The target is the DUF861 domain-containing protein from Actinomycetota, and the binder is a nanobody.

Target sequence: MSSRILWSSGTLEHESLPDGQVREGSPTTAVWEAPVADLSCGLWEHTVGVSTDVESAEIFVVLSGRARIEIEGQDPLEVGPGDVVELAAGARTVWHVSQTLRKFWVMP

Starting nanobody, numbered sequentially along the chain: EVQLVESGGGLVQPGGSLRLSCAASGRTSSINNMGWYRQAPGKGRELVAGIIIPSGSTGYADSVKGRFTISRDNAKNTLYLQMNSLRPEDTAVYYCAFSRIRFFSTRPELYNYWGQGTLVTVSS

Modelled complex:
């Protein structure tokens, strides 16, 4: 196994969110899964808009962009570049993305 | 791992209906995206319908909206595709596909497990 760059820079391929997950605007998302053994990690991006989700357990760092994440049963999170965030499995969220947000995520 | 077996394909006249089944076995607890893809001769695989766990949100290709319904039976580990008002353009091999990735996607390269396919032919 040699060391390598997995991702340098560039655009991600976006697609529309599933019916019923969009609350405002016409946001799209993109995902890239790193091709590495024994790790579940990658990139995710969400354009400006408001969407809902039920989360999986994950930790992520915001690479760019800004959002306010409402989470049922707790105070909302305001996130921006450099923030490291943990999402609990089953958390019911509303993402208010004000600047297109890209994150690097890791899942257990 | 996860094994997927489709059934329910066959020959049907235009305007008819079919119900496809996808039996899943193995370690399915890590699956978060489930979908039906189809591949017509000489074409790539295209998503027909998908469902995300745990929200249950569904999405459909524009060409099948209002005619096809995706559903699942958690107790039987079975994914279904109810296909109504079938047209000759729906003729294809239909594949069941599952993904561990925890984000919505319709891109086939992000799906980890695929069935062998079941042929649907819509012809008079």
């Amino acid at each position: 196994m040699s060391s390598r760059i997995l991702w340098s820079s560039g655009t991600l391929e976006h697609e529309s969110l599933p019916d019923g997950q969009v609350r405002e605007g016409s946001p799209t998302t993109a995902v890239w899964e790193a091709p590495v053994a024994d790790l579940s990690c990658g990139l995710w991006e969400h354009t400006v808009g408001v969407s809902t989700d039920v989360e999986s357990a994950e930790i992520f760092v915001v690479l760019s962009g800004r959002a306010r994440i409402e989470i049922e049963g707790q105070d909302p999170l305001e996130v921006g570049p450099g923030d490291v965030v943990e999402l609990a499995a089953g958390a019911r969220t509303v993402w208010h993305v004000s600047q297109t947000l890209r994150k690097f995520w890791v899942m257990p | 791992e996860v094994q997927l077996v489709e059934s329910g394909g066959g020959l049907v006249q235009p305007g008819g209906s079919l119900r496809l089944s996808c039996a899943a076995s193995g370690r399915t607890s890590s699956i978060n995206n489930m979908g039906w893809y189809r591949q017509a001769p000489g074409k790539g695989r295209e998503l027909v319908a998908g469902i995300i766990i745990p929200s249950g949100s569904t999405g459909y290709a524009d060409s099948v909206k209002g005619r096809f319904t995706i559903s699942r039976d958690n107790a039987k580990n079975t994914l279904y595709l109810q296909m109504n008002s079938l047209r000759p353009e729906d003729t294809a091999v239909y594949y069941c596909a599952f993904s561990r990735i925890r984000f919505f996607s319709t891109r086939p390269e992000l799906y980890n497990y695929w069935g062998q396919g079941t042929l649907v032919t819509v012809s008079s």

Every structure and every verdict on binding below is computed; nothing here has been measured.

The first design carries two mutations, I52K in CDR2 and R102P in CDR3. In the starting nanobody, I52 only grazes the target's P18, while R102 lies against the target's S56 and M107. With both changes in place, the design is more likely to bind, by the model, and it becomes the running best. K52 now forms a salt bridge with the target's D53, and P102 sits against W105 and M107. Elsewhere, the binder's N32 gains an H-bond to S56 and R100 a salt bridge with E33, while S57 lets go of Q21. A lysine facing an aspartate is a natural charge match and may well contribute, but the two mutations arrive together, so neither can be given the credit.

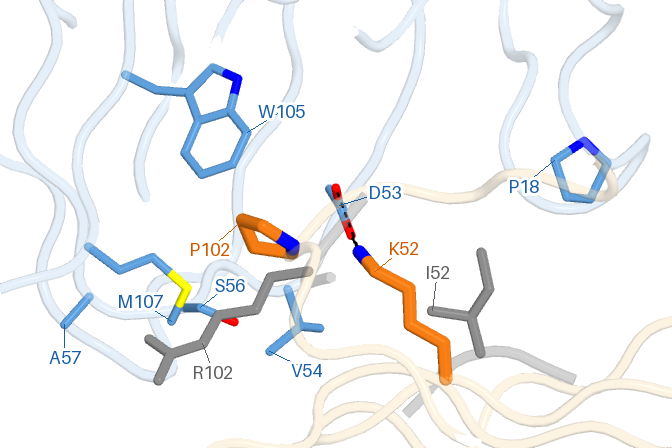
Close-up of I52K and R102P, with the old side chains gray, the new ones orange and the target's residues blue, including P18, D53, S56, W105 and M107. Here and below, any dashes link polar atoms that lie close in one sampled model; the text counts only contacts that most of the models share.

The second design adds S57I in CDR2 and, in CDR3, F104I and R107K. Before the change, S57 has no lasting contact with the target, F104 rests on P18, and R107 holds E13 through a salt bridge while its side chain also H-bonds to the backbone of V31. The model again finds the new version more likely to bind, so all three mutations are carried forward. I57 now covers Q21, D53 and V54, a plausible gain from putting a greasy side chain where a small polar one did little. I104 just brushes E15, and K107 stays on E13, with an H-bond to its backbone in place of the salt bridge. Some contacts of N32, P102 and F103 are lost, and the trial can't say which mutation helps.

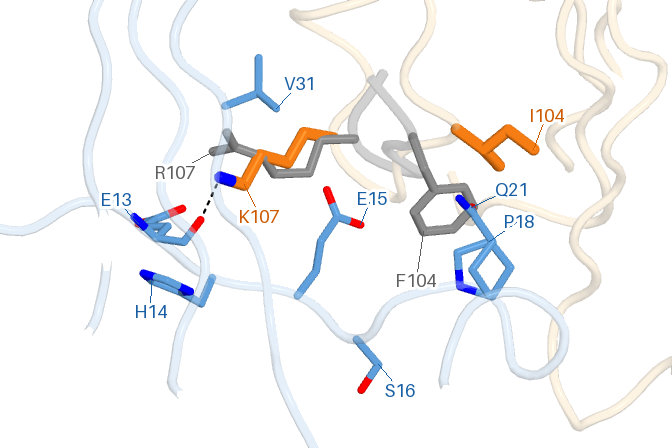
Close-up of F104I and R107K, with the target's E13, E15, P18, Q21 and V31 among the residues drawn.

Next come R100Y and F103I, both in CDR3. In the running best, R100 lightly touches the target's E33 and M107, and F103 lies on V31. This design is less likely to bind, by the model, and the running best stays put. Y100 keeps only a light touch on M107, while I103 still rests on V31. One possible reason is that a positive charge near E33 has gone, but the loss of the aromatic ring at 103 could matter as much.

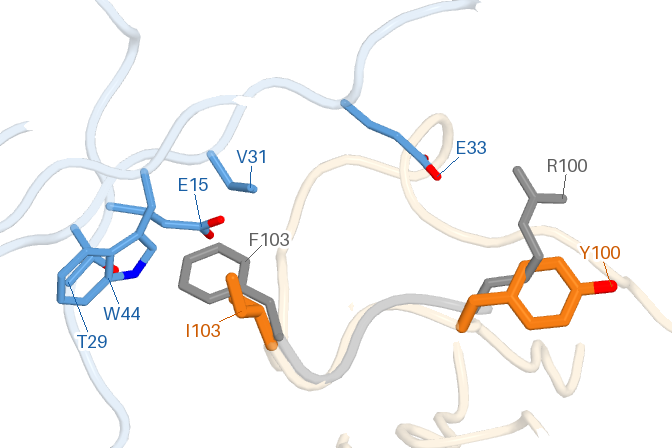
Close-up of R100Y and F103I, with the target's E15, T29, V31, E33 and W44.

Another CDR3 pair is I101L and S105F. I101 sits against the target's E33 and W105, and S105 makes an H-bond to E15. By the model, this pair is far less likely to bind than the running best. L101 keeps both of its predecessor's neighbors, whereas F105 loses the H-bond and only skims E15 and V31. K107 even gains a salt bridge with E13, which evidently doesn't compensate. The contacts point toward position 105, where a polar group beside an acid gives way to a nonpolar ring, though the pair was never split.

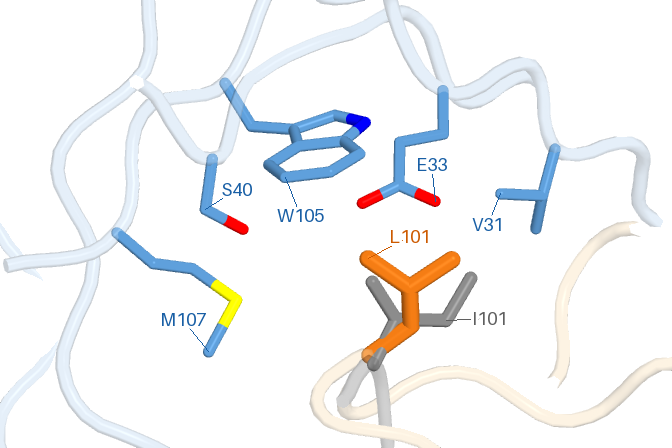
Close-up of I101L, with the target's V31, E33, S40, W105 and M107.

T58M in CDR2 is then combined with F103G in CDR3. T58 makes slight contact with the target's P18, and F103 covers V31. The model rates the result far less likely to bind, and it can't place the altered nanobody on the target with any confidence, so there are no new contacts to read. Glycine has no side chain to cover V31, which may be part of the problem; the share due to T58M is unknown.

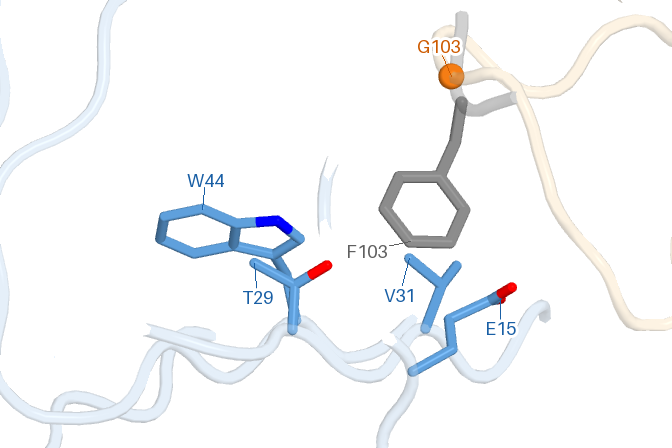
Close-up of F103G, with the variant laid onto the earlier design's pose, near the target's E15, T29, V31 and W44.

The next design changes three CDR3 positions: P102S, F103W and T106R. P102 rests on the target's M107 and F103 on V31. T106 makes two H-bonds to E15, one from its backbone and one from its side chain. This version is about as likely to bind as the running best, by the model, so nothing is carried forward. W103 spreads over V31, W44, W105 and M107, while S102 has just a loose hold on S56 and M107. R106 keeps the backbone H-bond and lies along E15 but loses the side-chain one. Gains from the larger aromatic ring may be offset by losses at the other two positions.

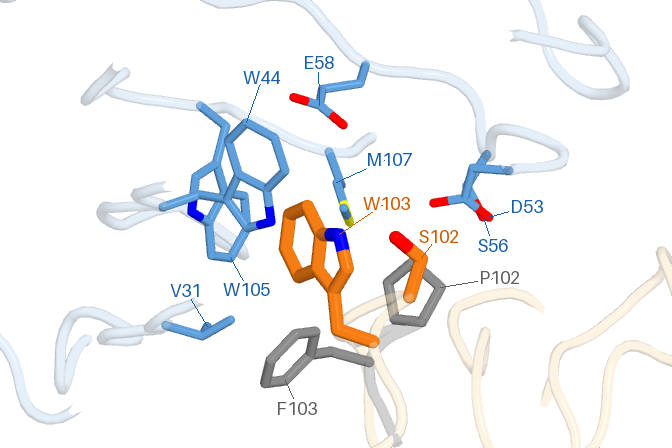
Close-up of P102S and F103W, with the target's V31, W44, S56, W105 and M107 among the residues drawn.

I101N and T106P follow, again in CDR3. I101 is lodged against the target's E33 and W105, and T106 has its pair of H-bonds to E15. The combination is far less likely to bind, by the model. N101 trades its nonpolar contact with W105 for an H-bond to E33, and P106 still touches E15 but makes neither H-bond. New contacts from N32 to S56 and from L110 to E33 don't rescue it. Both mutations remove something the running best uses, so either could be responsible.

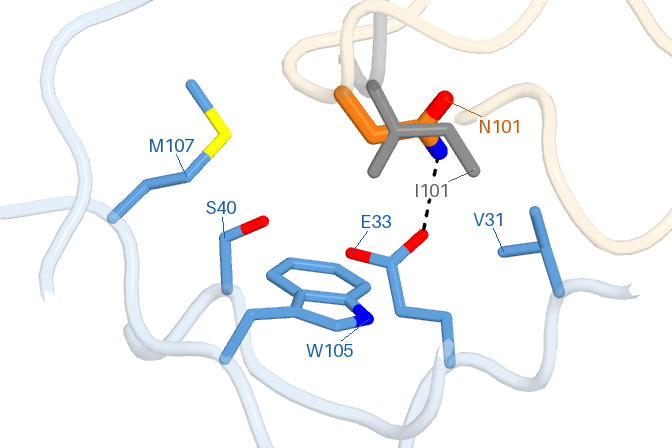
Close-up of I101N, with the target's V31, E33, S40, W105 and M107.

A further triple joins K52H in CDR2 to I101M and F103I in CDR3. Here K52 has its salt bridge with the target's D53, I101 its contacts with E33 and W105, and F103 its place on V31. The model puts this design far below the running best in likelihood of binding and finds no placement it trusts. Histidine is a less dependable positive charge than lysine, which could weaken the link to D53, but three changes at once leave the cause open.

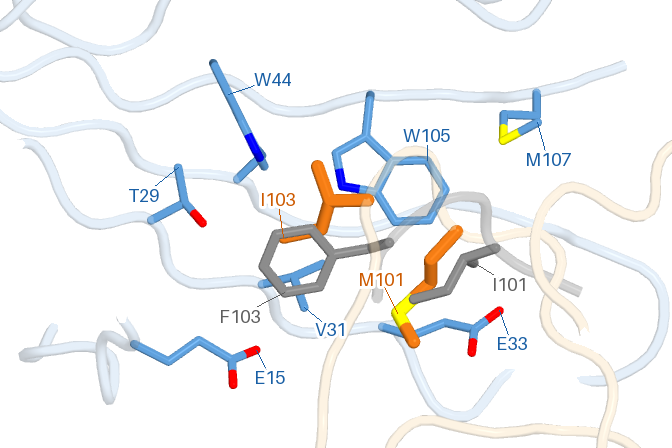
Close-up of I101M and F103I, with the target's V31, E33, W44, W105 and M107 among the residues drawn.

S55N in CDR2 is paired with S105G in CDR3. S55 lies on the target's V54, and S105 H-bonds to E15. By the model, the pair is far less likely to bind. N55 stays on V54, while G105 has no side chain to make the H-bond and merely skirts E15. Several contacts appear elsewhere, from N32 to S56, I101 to V31 and P102 to W105. The lost H-bond is the clearest deficit, and a modest explanation for so large a drop.

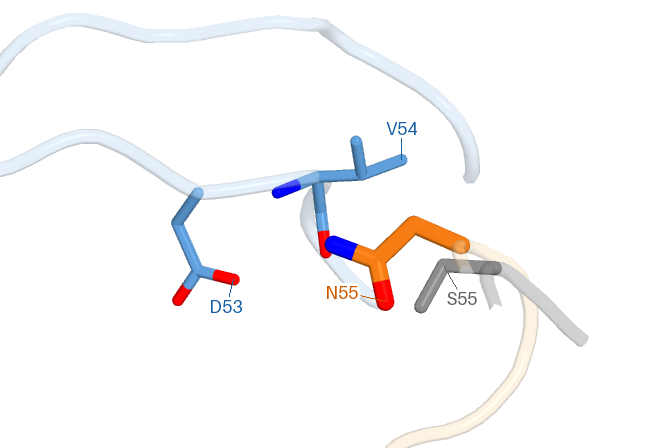
Close-up of S55N, with the target's D53 and V54.

One mutation now stands alone: N32L in CDR1. N32 makes only passing contact with the target's S56 and M107. The change makes the design more likely to bind, by the model, and L32 joins the running best. It settles against M107, and a nonpolar side chain meeting a methionine is a sensible match. With no other mutation present, the predicted gain belongs to N32L itself.

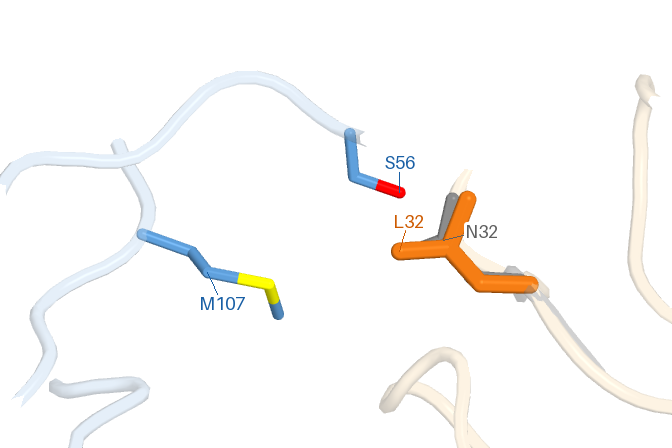
Close-up of N32L, with the target's S56 and M107.

S105Y and K107R are tried on this new background. S105 makes its H-bond to the target's E15, and K107 lies on E13 with an H-bond to that residue's backbone. The design is far less likely to bind, by the model, despite a busier interface. Y105 reaches E15, T29, A30 and V31 and H-bonds along the T29 to V31 stretch, while R107 forms a salt bridge with E13 and an H-bond to the backbone of V31. The contacts don't explain this result.

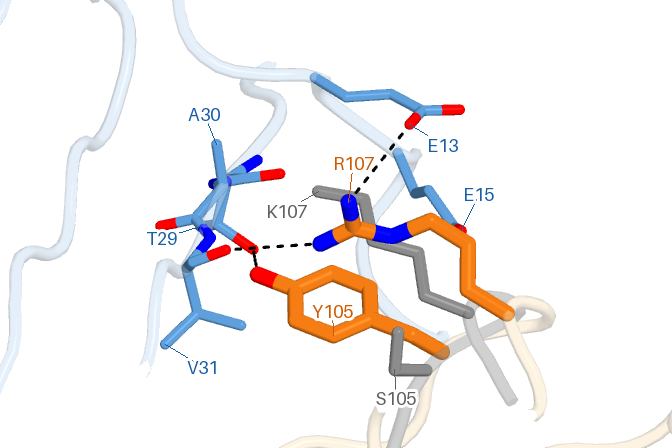
Close-up of S105Y and K107R, with the target's E13, E15, T29, A30 and V31.

I57Y in CDR2 comes with I101Y and S105K in CDR3. I57 covers the target's Q21, I101 touches E33 and W105, and S105 has its H-bond to E15. Again the model calls the design far less likely to bind. Y57 spreads over G20, Q21, T52 and D53, Y101 adds S40 to its neighbors, and K105 forms a salt bridge with E15. K107 loses its H-bond to the backbone of E13, but that seems too little to account for the fall, so the cause stays unclear.

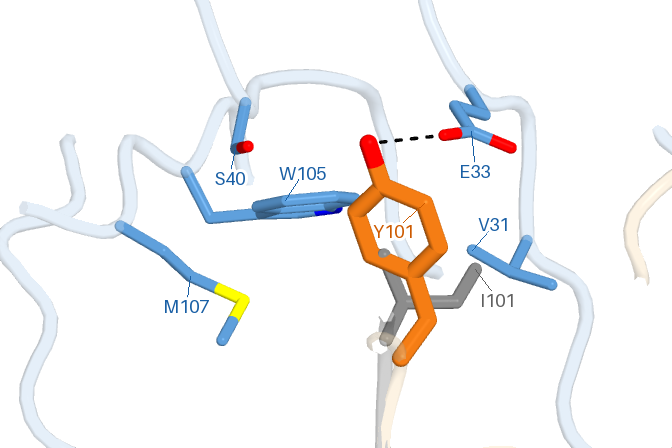
Close-up of I101Y, with the target's V31, E33, S40, W105 and M107.

S55M in CDR2 and S105E in CDR3 touch two familiar positions: S55 rests on the target's V54, and S105 H-bonds to E15. The outcome is a design far less likely to bind, by the model, with no reliable placement on the target. E105 would bring a negative charge toward the target's E15, and that repulsion is a reasonable suspect, although S55M can't be cleared.

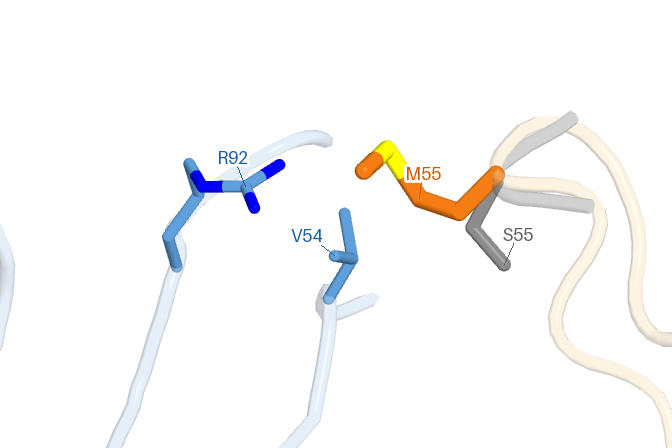
Close-up of S55M, with the variant laid onto the earlier design's pose, near the target's V54 and R92.

The next design spans three loops' worth of contacts with L32Y in CDR1, K52N in CDR2 and K107R in CDR3. L32 sits on the target's M107, K52 pairs with D53, and K107 holds E13. By the model, it is far less likely to bind than the running best. Y32 covers S56 and M107, and R107 gains a salt bridge with E13, but N52 has no lasting contact at all. The binder's E109 also ends up near E13, like charge facing like. Losing the lysine's charge at 52 fits the drop, without being proven by it.

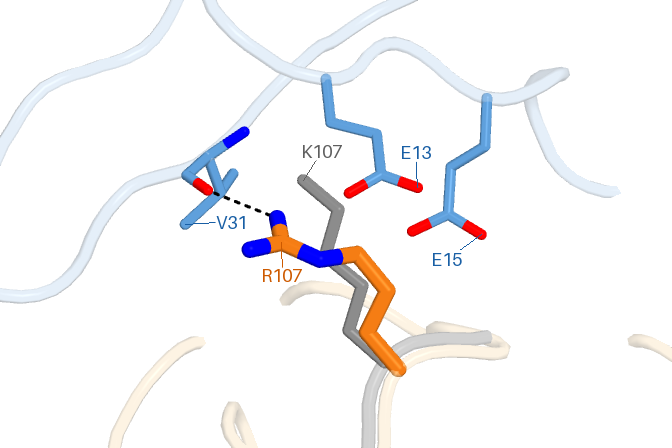
Close-up of K107R, with the target's E13, E15 and V31.

I101T and F103L both trim CDR3. I101 is set against the target's E33 and W105, and F103 spans V31, W44 and W105. The model makes this one far less likely to bind. T101 keeps E33 but not W105, and L103 keeps V31 but neither tryptophan. Less nonpolar and aromatic surface against the tryptophans is the likely reason, with the two mutations sharing the blame.

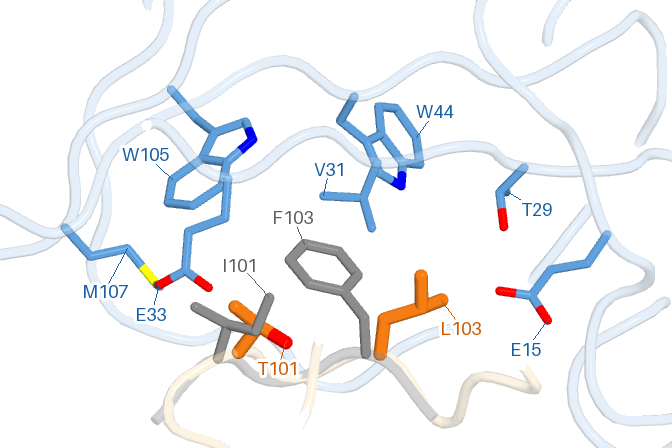
Close-up of I101T and F103L, with the target's V31, E33, W44, W105 and M107 among the residues drawn.

S55G in CDR2 is joined by F103Y and I104L in CDR3. S55 lies on the target's V54, F103 covers V31, W44 and W105, and I104 lightly meets E15 and P18. This design is less likely to bind, by the model, so the running best stands. G55 hardly meets V54 and L104 only grazes P18, yet Y103 keeps all three old neighbors and adds K103 plus an H-bond to E58. The thinner contact at 55 may count against it, but the contacts don't settle the matter.

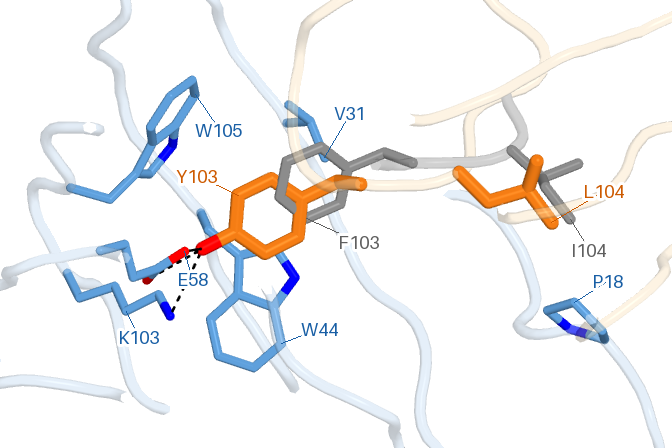
Close-up of F103Y and I104L, with the target's P18, V31, W44, E58, K103 and W105.

The overall best is therefore the running best with N32L, which carries I52K, R102P, S57I, F104I, R107K and N32L. By the model, it is far more likely to bind than the starting nanobody.

Final nanobody: EVQLVESGGGLVQPGGSLRLSCAASGRTSSILNMGWYRQAPGKGRELVAGIKIPSGITGYADSVKGRFTISRDNAKNTLYLQMNSLRPEDTAVYYCAFSRIPFISTKPELYNYWGQGTLVTVSS

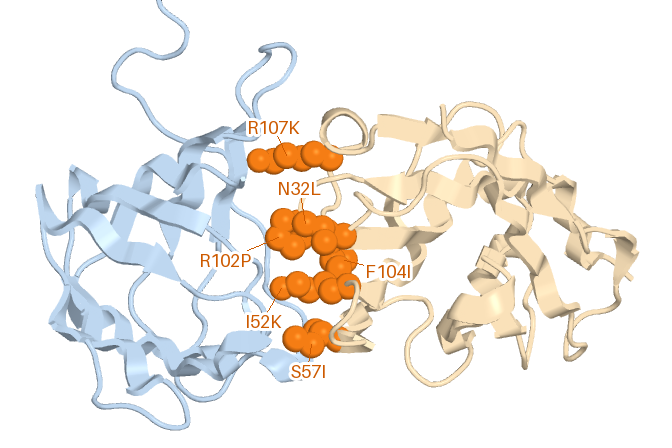
The whole final complex, with the target pale blue, the binder pale orange and the side chains that differ from the start shown as orange spheres.

What do the predictions favor against this target? First, a nonpolar core. Position 103 needs a broad aromatic side chain over the target's V31, W44 and W105: phenylalanine serves, tryptophan comes out level in company, and the designs with isoleucine, leucine or glycine there all fall. Position 101 favors isoleucine against E33 and W105, since every design replacing it does much worse, though never as a lone change. Leucine at 32, on M107, is the one gain pinned to a single mutation. Proline at 102 and isoleucine at 57 belong to improved designs, but their own shares are unknown.

Around that core, the target's acidic residues want positive or H-bonding partners. Lysine at 52 suits D53, and the framework's K65, never varied, pairs with D19. Lysine at 107 suits E13; arginine there appears only in weaker designs once lysine is in place, always with other changes. Serine at 105 and threonine at 106 both H-bond to E15. Every replacement of S105 accompanies a large predicted loss, even when it adds contacts, so a small polar side chain looks safest there. At 106, arginine is tolerated in one mixed design, while proline appears in a poor one. Serine at 55, on V54, is also best left alone on present evidence.

Avoid, then, shrinking the aromatic at 103, giving up the positive charge at 52, or placing negative charge near E13 and E15. And don't judge a design by its number of contacts: some of the busiest interfaces here are predicted to bind far worse.